# Nanobody Side Chains Against a Bacterial Epimerase/Dehydratase Domain

## The target and its site

The target was an NAD-dependent epimerase/dehydratase domain-containing protein from Bacteria, possibly only one domain of the full protein. The binder was a nanobody, a single antibody domain that reaches its target mainly through three loops, CDR1, CDR2 and CDR3. Residues in both chains are numbered sequentially.

Target sequence: MLLEEMAAGTVEALIGRAPEFYGPGKTKSWSNVLVFDRIRAGKRPFVPVSASTRRSLIWTPDAGRALALLGNTPDAFGQTWHLPIDQNRLTYRQMIEIASQVTDRKIRYTVLPRAAFVAGARFVPALREANELLPRYRGDNLFDTSRFAERFPDFRVTSYRRGIEEILTQS

Starting binder sequence: QVQLQESGGGLVQAGGSLRLSCAASGNTFDIMAIGWYRQAPGKEREFVAGIDFLGSNYADSVKGRFTISRDNAKNTVYLQMNSLKPEDTAVYYCAAFLFPSPKLYWGQGTQVTVSS

Computed backbone of the complex, before any changes:
Amino acid sequence: MLLEEMAAGTVEALIGRAPEFYGPGKTKSWSNVLVFDRIRAGKRPFVPVSASTRRSLIWTPDAGRALALLGNTPDAFGQTWHLPIDQNRLTYRQMIEIASQVTDRKIRYTVLPRAAFVAGARFVPALREANELLPRYRGDNLFDTSRFAERFPDFRVTSYRRGIEEILTQS
Amino acid sequence: QVQLQESGGGLVQAGGSLRLSCAASGNTFDIMAIGWYRQAPGKEREFVAGIDFLGSNYADSVKGRFTISRDNAKNTVYLQMNSLKPEDTAVYYCAAFLFPSPKLYWGQGTQVTVSS
């Protein structure tokens, strides 16, 4: 019955929207590549644009769990959902301070201004597409997930501190 | 500081294939993007293909014929060139873009010649 409804082209879409990902392993995001992966490798982290604006990041395993939950929830279909994040948003400065505590090291960082990315796009066209996201880093990123939280009040998200700890202690 | 060593160029007949390699050494962890440019005689150097952590990108003239790939364990980037045309004849340069000082590092280039 369900498969026949899906085959008939009347199945309502399930759409999950997320802010920037971060996570364990080979998570391909600016936060992982520029900040967390460099810290894990003993290298100075690069902070895109500003260290002082609050970020909304989604823990990759939490996104997977949330999508699985939505996919098993019939009345979730036909709707767009903002996937759940830890609402206690941090700046990159605060995230790096957590990393310092976890590694018991003083971690100095370099802020890469927007101009450095723009200069790079002149030489590498692939960066031109990535540079379209740079304006989002100049201000606080306040991704609203209240609808998901109201529908699934028992869904627990990974805190930023716990996520950062996991990234930095994985081998 | 990064050093780039190209290899794999040569003479090939139209319709043939070549694979170029670019081996990176030195401060490779700071490479944010790496790719290929080419320069035909009397023309400006032009972008061919590039790869970063978000994905790959191609010049329109090579889409569907060329594929860029990366082997992170070997710090090497490959350009597989299929269905080569005489118009693809050029010196091919590997280039790497590094942070935090935005600087483009170049290899010495490798000649690709496609005969008809």
């Amino acid at each position: 019955m369900l498969l026949e409804e899906m085959a008939a082209g009347t199945v309502e879409a399930l759409i999950g929207r997320a802010p920037e990902f971060y996570g364990p392993g080979k998570t391909k995001s600016w936060s992982n590549v520029l900040v967390f992966d460099r810290i894990r490798a003993g290298k100075r982290p690069f902070v895109p644009v500003s260290a002082s604006t609050r970020r909304s990041l989604i823990w990759t395993p939490d996104a997977g769990r949330a999508l699985a939950l939505l996919g098993n929830t019939p009345d979730a279909f036909g709707q767009t959902w903002h996937l759940p994040i830890d609402q206690n948003r941090l700046t990159y400065r605060q995230m790096i301070e957590i990393a310092s505590q976890v590694t018991d090291r003083k971690i100095r960082y370099t802020v890469l201004p927007r101009a450095a990315f723009v200069a790079g796009a002149r030489f590498v066209p692939a960066l031109r597409e990535a540079n379209e996201l740079l304006p989002r880093y100049r201000g606080d990123n306040l991704f609203d997930t209240s609808r998901f939280a109201e529908r699934f009040p028992d869904f627990r998200v990974t805190s930023y501190r716990r996520g950062i700890e996991e990234i930095l202690t994985q081998s | 500081q990064v050093q780039l060593q190209e290899s794999g160029g040569g003479l090939v007949q139209a319709g043939g294939s070549l694979r170029l390699s670019c081996a990176a050494s030195g401060n490779t962890f700071d490479i944010m993007a790496i790719g290929w440019y080419r320069q035909a005689p009397g023309k400006e150097r032009e972008f061919v293909a590039g790869i970063d952590f978000l994905g790959s990108n191609y010049a329109d003239s090579v889409k569907g014929r060329f594929t860029i790939s990366r082997d992170n364990a070997k710090n090497t980037v490959y350009l597989q060139m299929n269905s080569l045309k005489p118009e693809d004849t050029a010196v091919y340069y590997c280039a790497a873009f590094l942070f935090p000082s935005p600087k483009l590092y170049w290899g010495q280039g490798t000649q690709v010649t496609v005969s008809s």

Both the structures and the effect of each substitution were computed by a prediction model, not measured at the bench.

The site on the target was largely greasy. Helices supplied Trp30, Val33, Leu34, Ala116, Ala119, Gly120 and Leu127, a strand added Phe46 and Leu112, and a loop added Val124. Positive charge sat at the edge, on Lys28, Arg38 and Lys43.

The starting binder met this surface with matching chemistry. In CDR1, its Asp30 formed a salt bridge with target Arg38. In CDR2, its Phe53 lay against target Ser29, Trp30 and Val33. In CDR3, its Phe97, Phe99 and Pro102 covered much of the remaining greasy surface. This design was the first reference, and each step below altered the reference of its moment.

## CDR2 and CDR3 on the greasy helices

Step 1 was F53S + P102Q, one substitution in CDR2 and one in CDR3. In the event of this pair, affinity for the target would probably decrease, so the reference stayed as it was. Phe53 had rested on target Ser29, Trp30 and Val33, and Pro102 on target Ala116 and Ala119. Neither new side chain could be placed with confidence. Both are more polar than the originals, which probably suits greasy surroundings poorly, but the pair does not show which one mattered more.

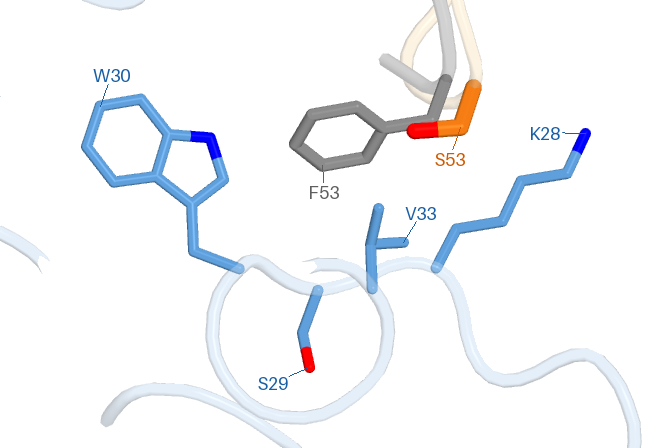
F53S, with the old side chain in gray, the new one in orange and target residues Lys28, Ser29, Trp30 and Val33 in blue. These views use one predicted model apiece and draw its polar contacts as dashes; the text goes by what most predictions agree on, which may be fewer bonds.

Step 2 was F99I, in the middle of CDR3. Predicted affinity after F99I stood below that of the reference, which was kept. Phe99 had packed against target Phe46, Leu112, Ala116 and Phe117, while the position of Ile99 was uncertain. Isoleucine is greasy too, but it is smaller and lacks the aromatic ring, so it may have filled this space less well.

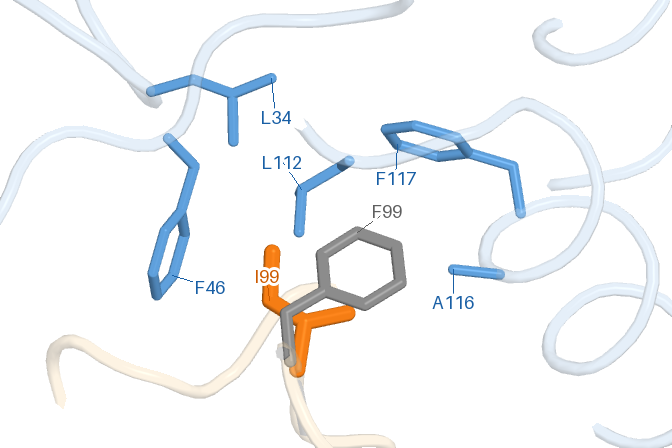
F99I beside target residues Leu34, Phe46, Leu112, Ala116 and Phe117.

Step 3 was L54N, next to Phe53 in CDR2. Summary for L54N: a predicted improvement, and Asn54 entered the reference. Leu54 had made no steady contact with the target, and Asn54 made only a slight one, with target Lys28. Contacts this sparse do not explain the gain.

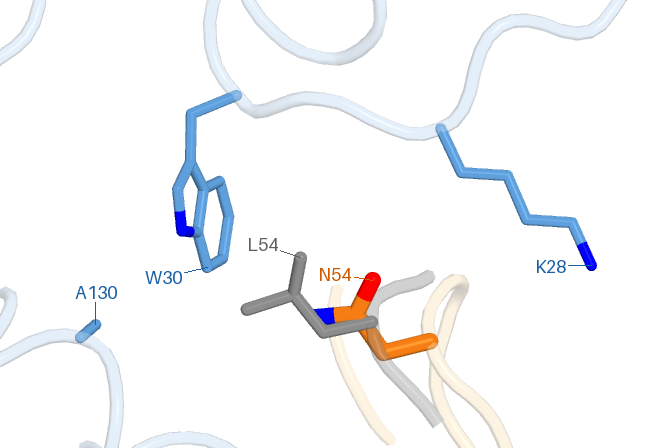
L54N near target residues Lys28, Trp30 and Ala130.

## CDR1 joins CDR3

Step 4 was G35N + F99L, one substitution in CDR1 and one in CDR3. Variant G35N + F99L, scored against the target: a predicted gain in affinity. Both substitutions were carried forward. Gly35 had no side chain to offer, whereas the side chain of Asn35 hydrogen-bonded to the backbone of target Phe123. Leu99 kept Phe99's contacts with target Phe46 and Leu112 but gave up those with Leu34, Ala116 and Phe117. The new hydrogen bond may have made up for that lost packing, although the two substitutions were never tested apart.

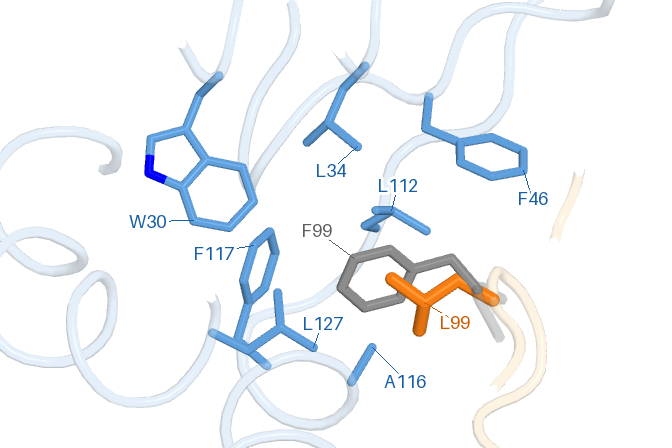
F99L with target residues Trp30, Leu34, Phe46, Leu112, Ala116, Phe117 and Leu127.

## CDR2 and CDR3 around Val124 and Ala126

Step 5 was D52R + P102L, in CDR2 and CDR3. Tagged D52R + P102L, the binder was now expected to bind the target far less readily, and the reference did not change. Asp52 had packed on target Val124 and hydrogen-bonded to the backbone of target Ala126. Arg52 kept that hydrogen bond and added a salt bridge with target Glu129, while Leu102 kept Ala116 but lost Ala119. The binder also settled in a different pose, so these contacts cannot be compared one for one, and the loss cannot be assigned to either substitution.

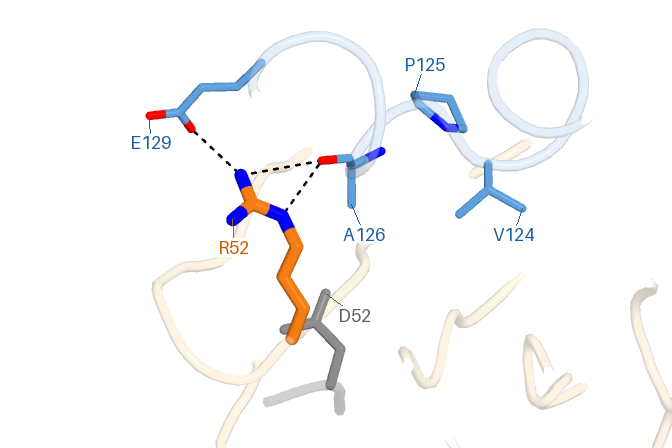
D52R with target residues Val124, Pro125, Ala126 and Glu129.

Step 6 was F97H, near the start of CDR3. Looking at F97H, the computed binding verdict was strongly unfavorable, and Phe97 was retained. Phe97 had packed on target Gly120, Phe123, Val124 and Leu127, but His97 had no dependable placement. Histidine is also aromatic, yet it is smaller and more polar, which probably made it a poor match for this greasy patch.

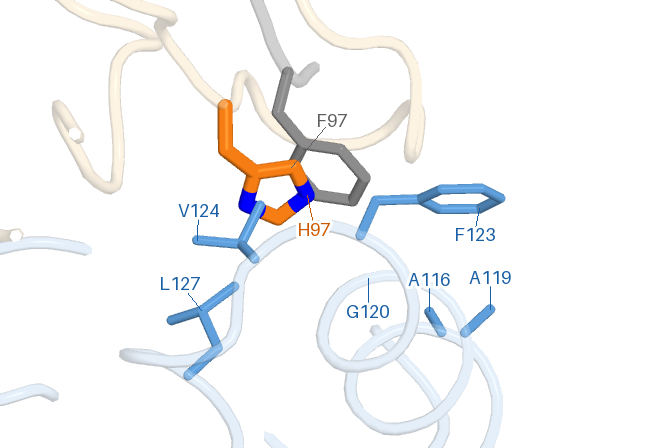
F97H among target residues Ala116, Ala119, Gly120, Phe123, Val124 and Leu127.

Step 7 was P102Y, toward the end of CDR3. In the event of P102Y, affinity for the target would probably decrease, and by a wide margin, so Pro102 stayed. Tyr102 kept the contacts with target Ala116 and Ala119 and even added Ala115. The contacts therefore do not account for the loss, though tyrosine's extra bulk may have been hard to accommodate.

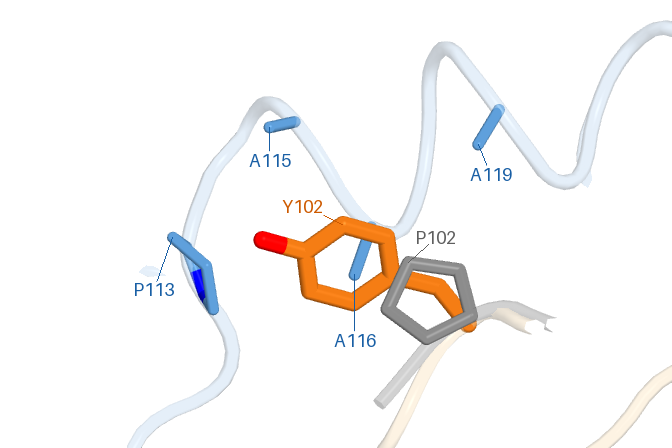
P102Y beside target residues Pro113, Ala115, Ala116 and Ala119.

Step 8 was F53E + L99V, in CDR2 and CDR3. Affinity after F53E + L99V stood, by prediction, far below that of the reference, and neither was adopted. Phe53 had been packing on target Trp30, Val33 and Ala126, and Leu99 on target Phe46 and Leu112. Neither replacement was confidently placed. A negative charge among greasy residues is a likely problem, but valine's smaller size may have contributed as well.

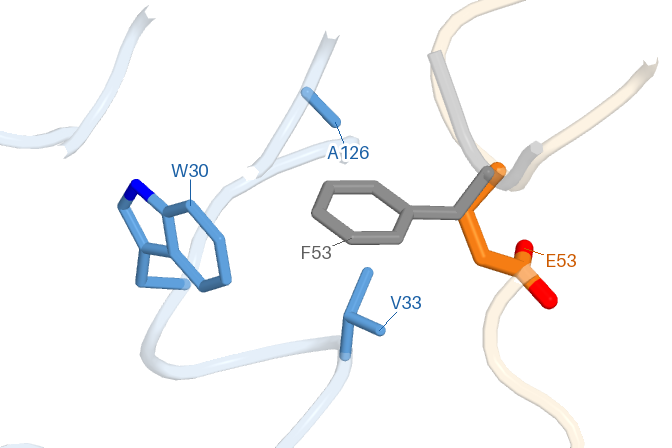
F53E overlaid on the earlier pose, with target residues Trp30, Val33 and Ala126.

Step 9 was D52S, again in CDR2. Summary for D52S: a large predicted setback, which left Asp52 in place. Ser52 made only a faint contact with target Ala126, losing both the packing on target Val124 and the hydrogen bond to Ala126's backbone. Nearby, Phe53 and Asn54 also came away from Ala126. Serine is smaller and uncharged, so it probably could not replace what Asp52 had provided.

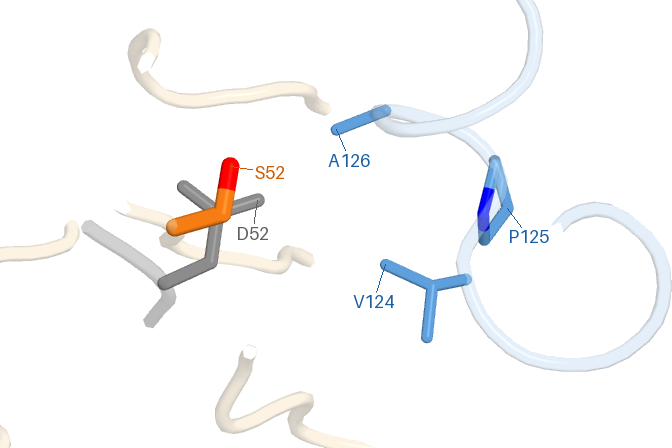
D52S near target residues Val124, Pro125 and Ala126.

Step 10 was F97I, back in CDR3. Variant F97I, scored against the target: a large predicted loss in affinity. The reference kept Phe97 and its packing on target Gly120, Phe123, Val124 and Leu127, since Ile97 had no reliable position. Isoleucine is fully greasy, so polarity cannot be the objection here. The smaller, non-aromatic side chain probably filled the patch less completely.

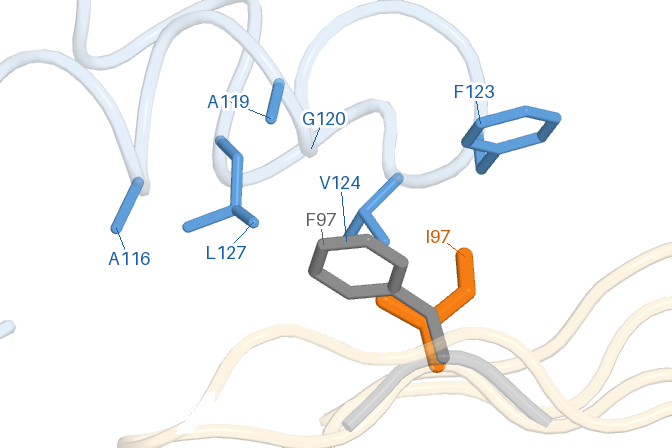
F97I overlaid on the earlier pose, with target residues Ala116, Ala119, Gly120, Phe123, Val124 and Leu127.

## CDR1 and CDR2 at Arg38, Phe123 and Trp30

Step 11 was D30E + N35M, both in CDR1. Tagged D30E + N35M, the binder was now predicted to bind the target far less readily, so Asp30 and Asn35 remained. Asp30 had held its salt bridge with target Arg38, and Asn35 its hydrogen bond to the backbone of target Phe123. Neither new side chain was placed with confidence. Glutamate keeps the negative charge, whereas methionine lacks the amide group of asparagine, so a lost hydrogen bond is one plausible cause. The separate effects remain unknown.

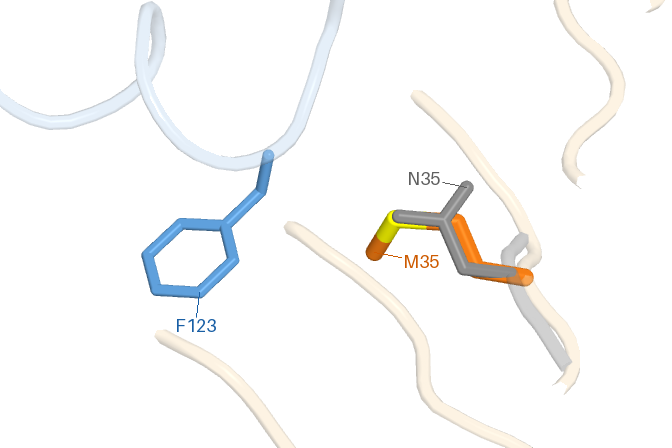
N35M overlaid on the earlier pose, with target residue Phe123.

Step 12 was F53H, in CDR2. Looking at F53H, the modelled binding verdict was strongly unfavorable, and the reference stood. Phe53 had packed on target Trp30, Val33 and Ala126, while the placement of His53 was unclear. With no second substitution involved, the loss belongs to this position. Histidine's greater polarity probably suited the greasy neighbors less well.

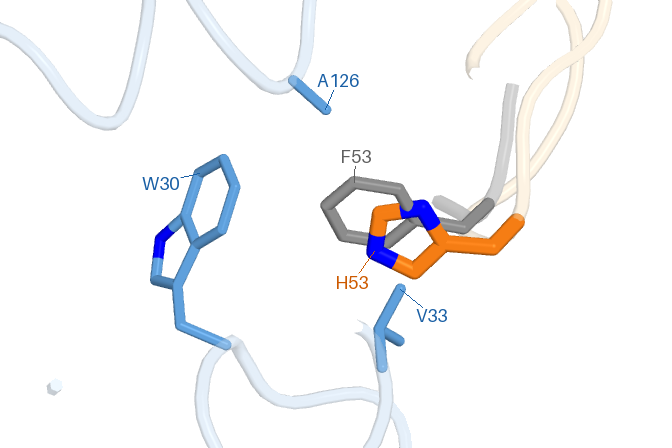
F53H overlaid on the earlier pose, with target residues Trp30, Val33 and Ala126.

## CDR2 at position 54

Step 13 was N54F, at the CDR2 position next to Phe53. In the event of N54F, affinity for the target would probably increase, and Phe54 joined the reference. Asn54 had by then been packing on target Ala126 alone, whereas Phe54 covered Lys28, Ser29, Trp30 and Ala126. There was a cost: Asp52 lost its hydrogen bond to Ala126's backbone, and Phe53 lost its packing on Trp30 and Ala126. The broad contact of the large aromatic ring probably outweighed these losses.

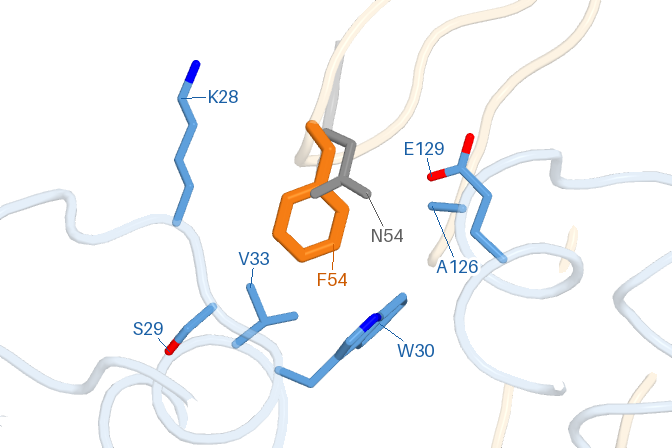
N54F with target residues Lys28, Ser29, Trp30, Val33, Ala126 and Glu129.

Step 14 was F54Y, at the same position. Affinity after F54Y stood below that of the reference, again by prediction, and Phe54 was kept. Tyr54 only grazed target Lys28, Ala126 and Glu129. Asp52 regained its hydrogen bond to Ala126's backbone and Phe53 its packing on Trp30, but this was apparently not enough to offset the weaker packing at position 54.

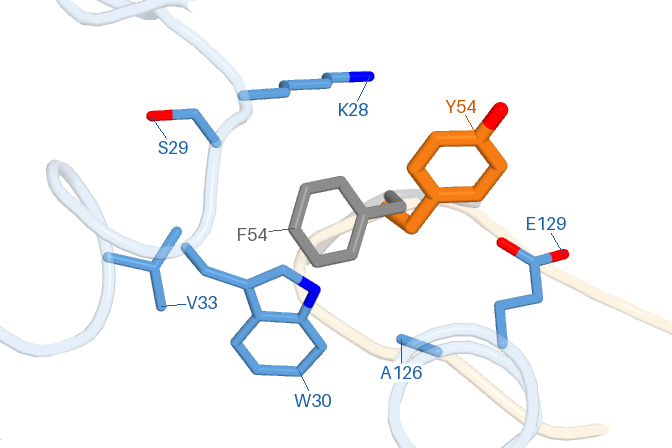
F54Y with target residues Lys28, Ser29, Trp30, Val33, Ala126 and Glu129.

## CDR1 at position 35

Step 15 was N35Q, in CDR1. Summary for N35Q: a predicted setback, and Asn35 stayed. Gln35 still hydrogen-bonded to the backbone of target Phe123, so the listed contacts do not explain the loss. Glutamine carries the same amide on a longer side chain, and that extra length may have fitted less well.

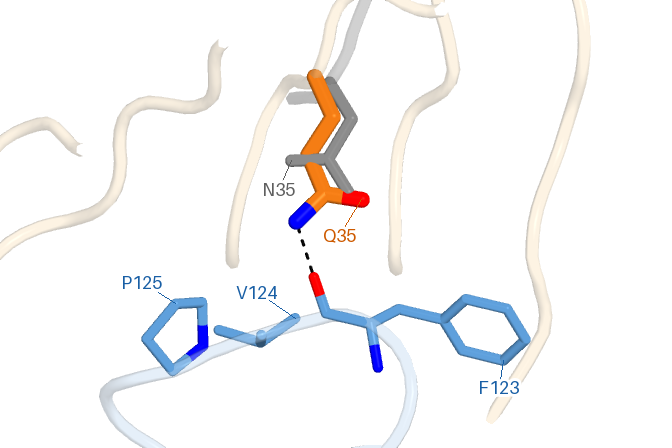
N35Q with target residues Phe123, Val124 and Pro125.

The best design overall was therefore the reference set at step 13, which carried G35N, L54F and F99L relative to the start. Its predicted affinity was far better than that of the starting binder, and its modelled interface was moderately confident.

Final binder sequence: QVQLQESGGGLVQAGGSLRLSCAASGNTFDIMAINWYRQAPGKEREFVAGIDFFGSNYADSVKGRFTISRDNAKNTVYLQMNSLKPEDTAVYYCAAFLLPSPKLYWGQGTQVTVSS

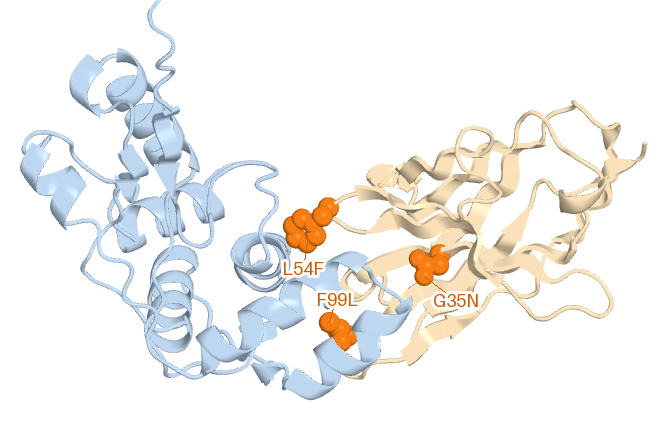
The whole final complex, with the target in pale blue, the binder in pale orange and the side chains that differ from the start as orange spheres.

## What this target wants from a binder

The predictions favored large aromatic side chains where the binder crosses the greasy helices. Phe97 had the clearest case, since both histidine and isoleucine brought large predicted losses. Phe53 was also best kept: histidine alone was strongly unfavorable, and serine and glutamate fared badly in pairs. At position 54, phenylalanine was preferred to asparagine and tyrosine, and asparagine to leucine.

Position 99 called for a greasy side chain, but the best choice is less certain. Leucine succeeded only alongside G35N, isoleucine failed alone, and valine failed alongside F53E. Pro102 is best left alone, because tyrosine was strongly unfavorable by itself, while glutamine and leucine were tried only in losing pairs.

Polar groups seemed to help at a few particular places. Asn35 was favored over glutamine, and probably over methionine, though the latter was tested only with D30E. Asp52 was worth keeping over serine, even though its hydrogen bond was absent from the final model. Asp30 faces target Arg38 with a fitting opposite charge, but its one replacement was never isolated.

What to avoid, on these predictions, is polar or charged side chains at positions 53 and 97, and the assumption that more contacts, or the same hydrogen bond, will preserve affinity. Tyr102 and Gln35 both argued against that.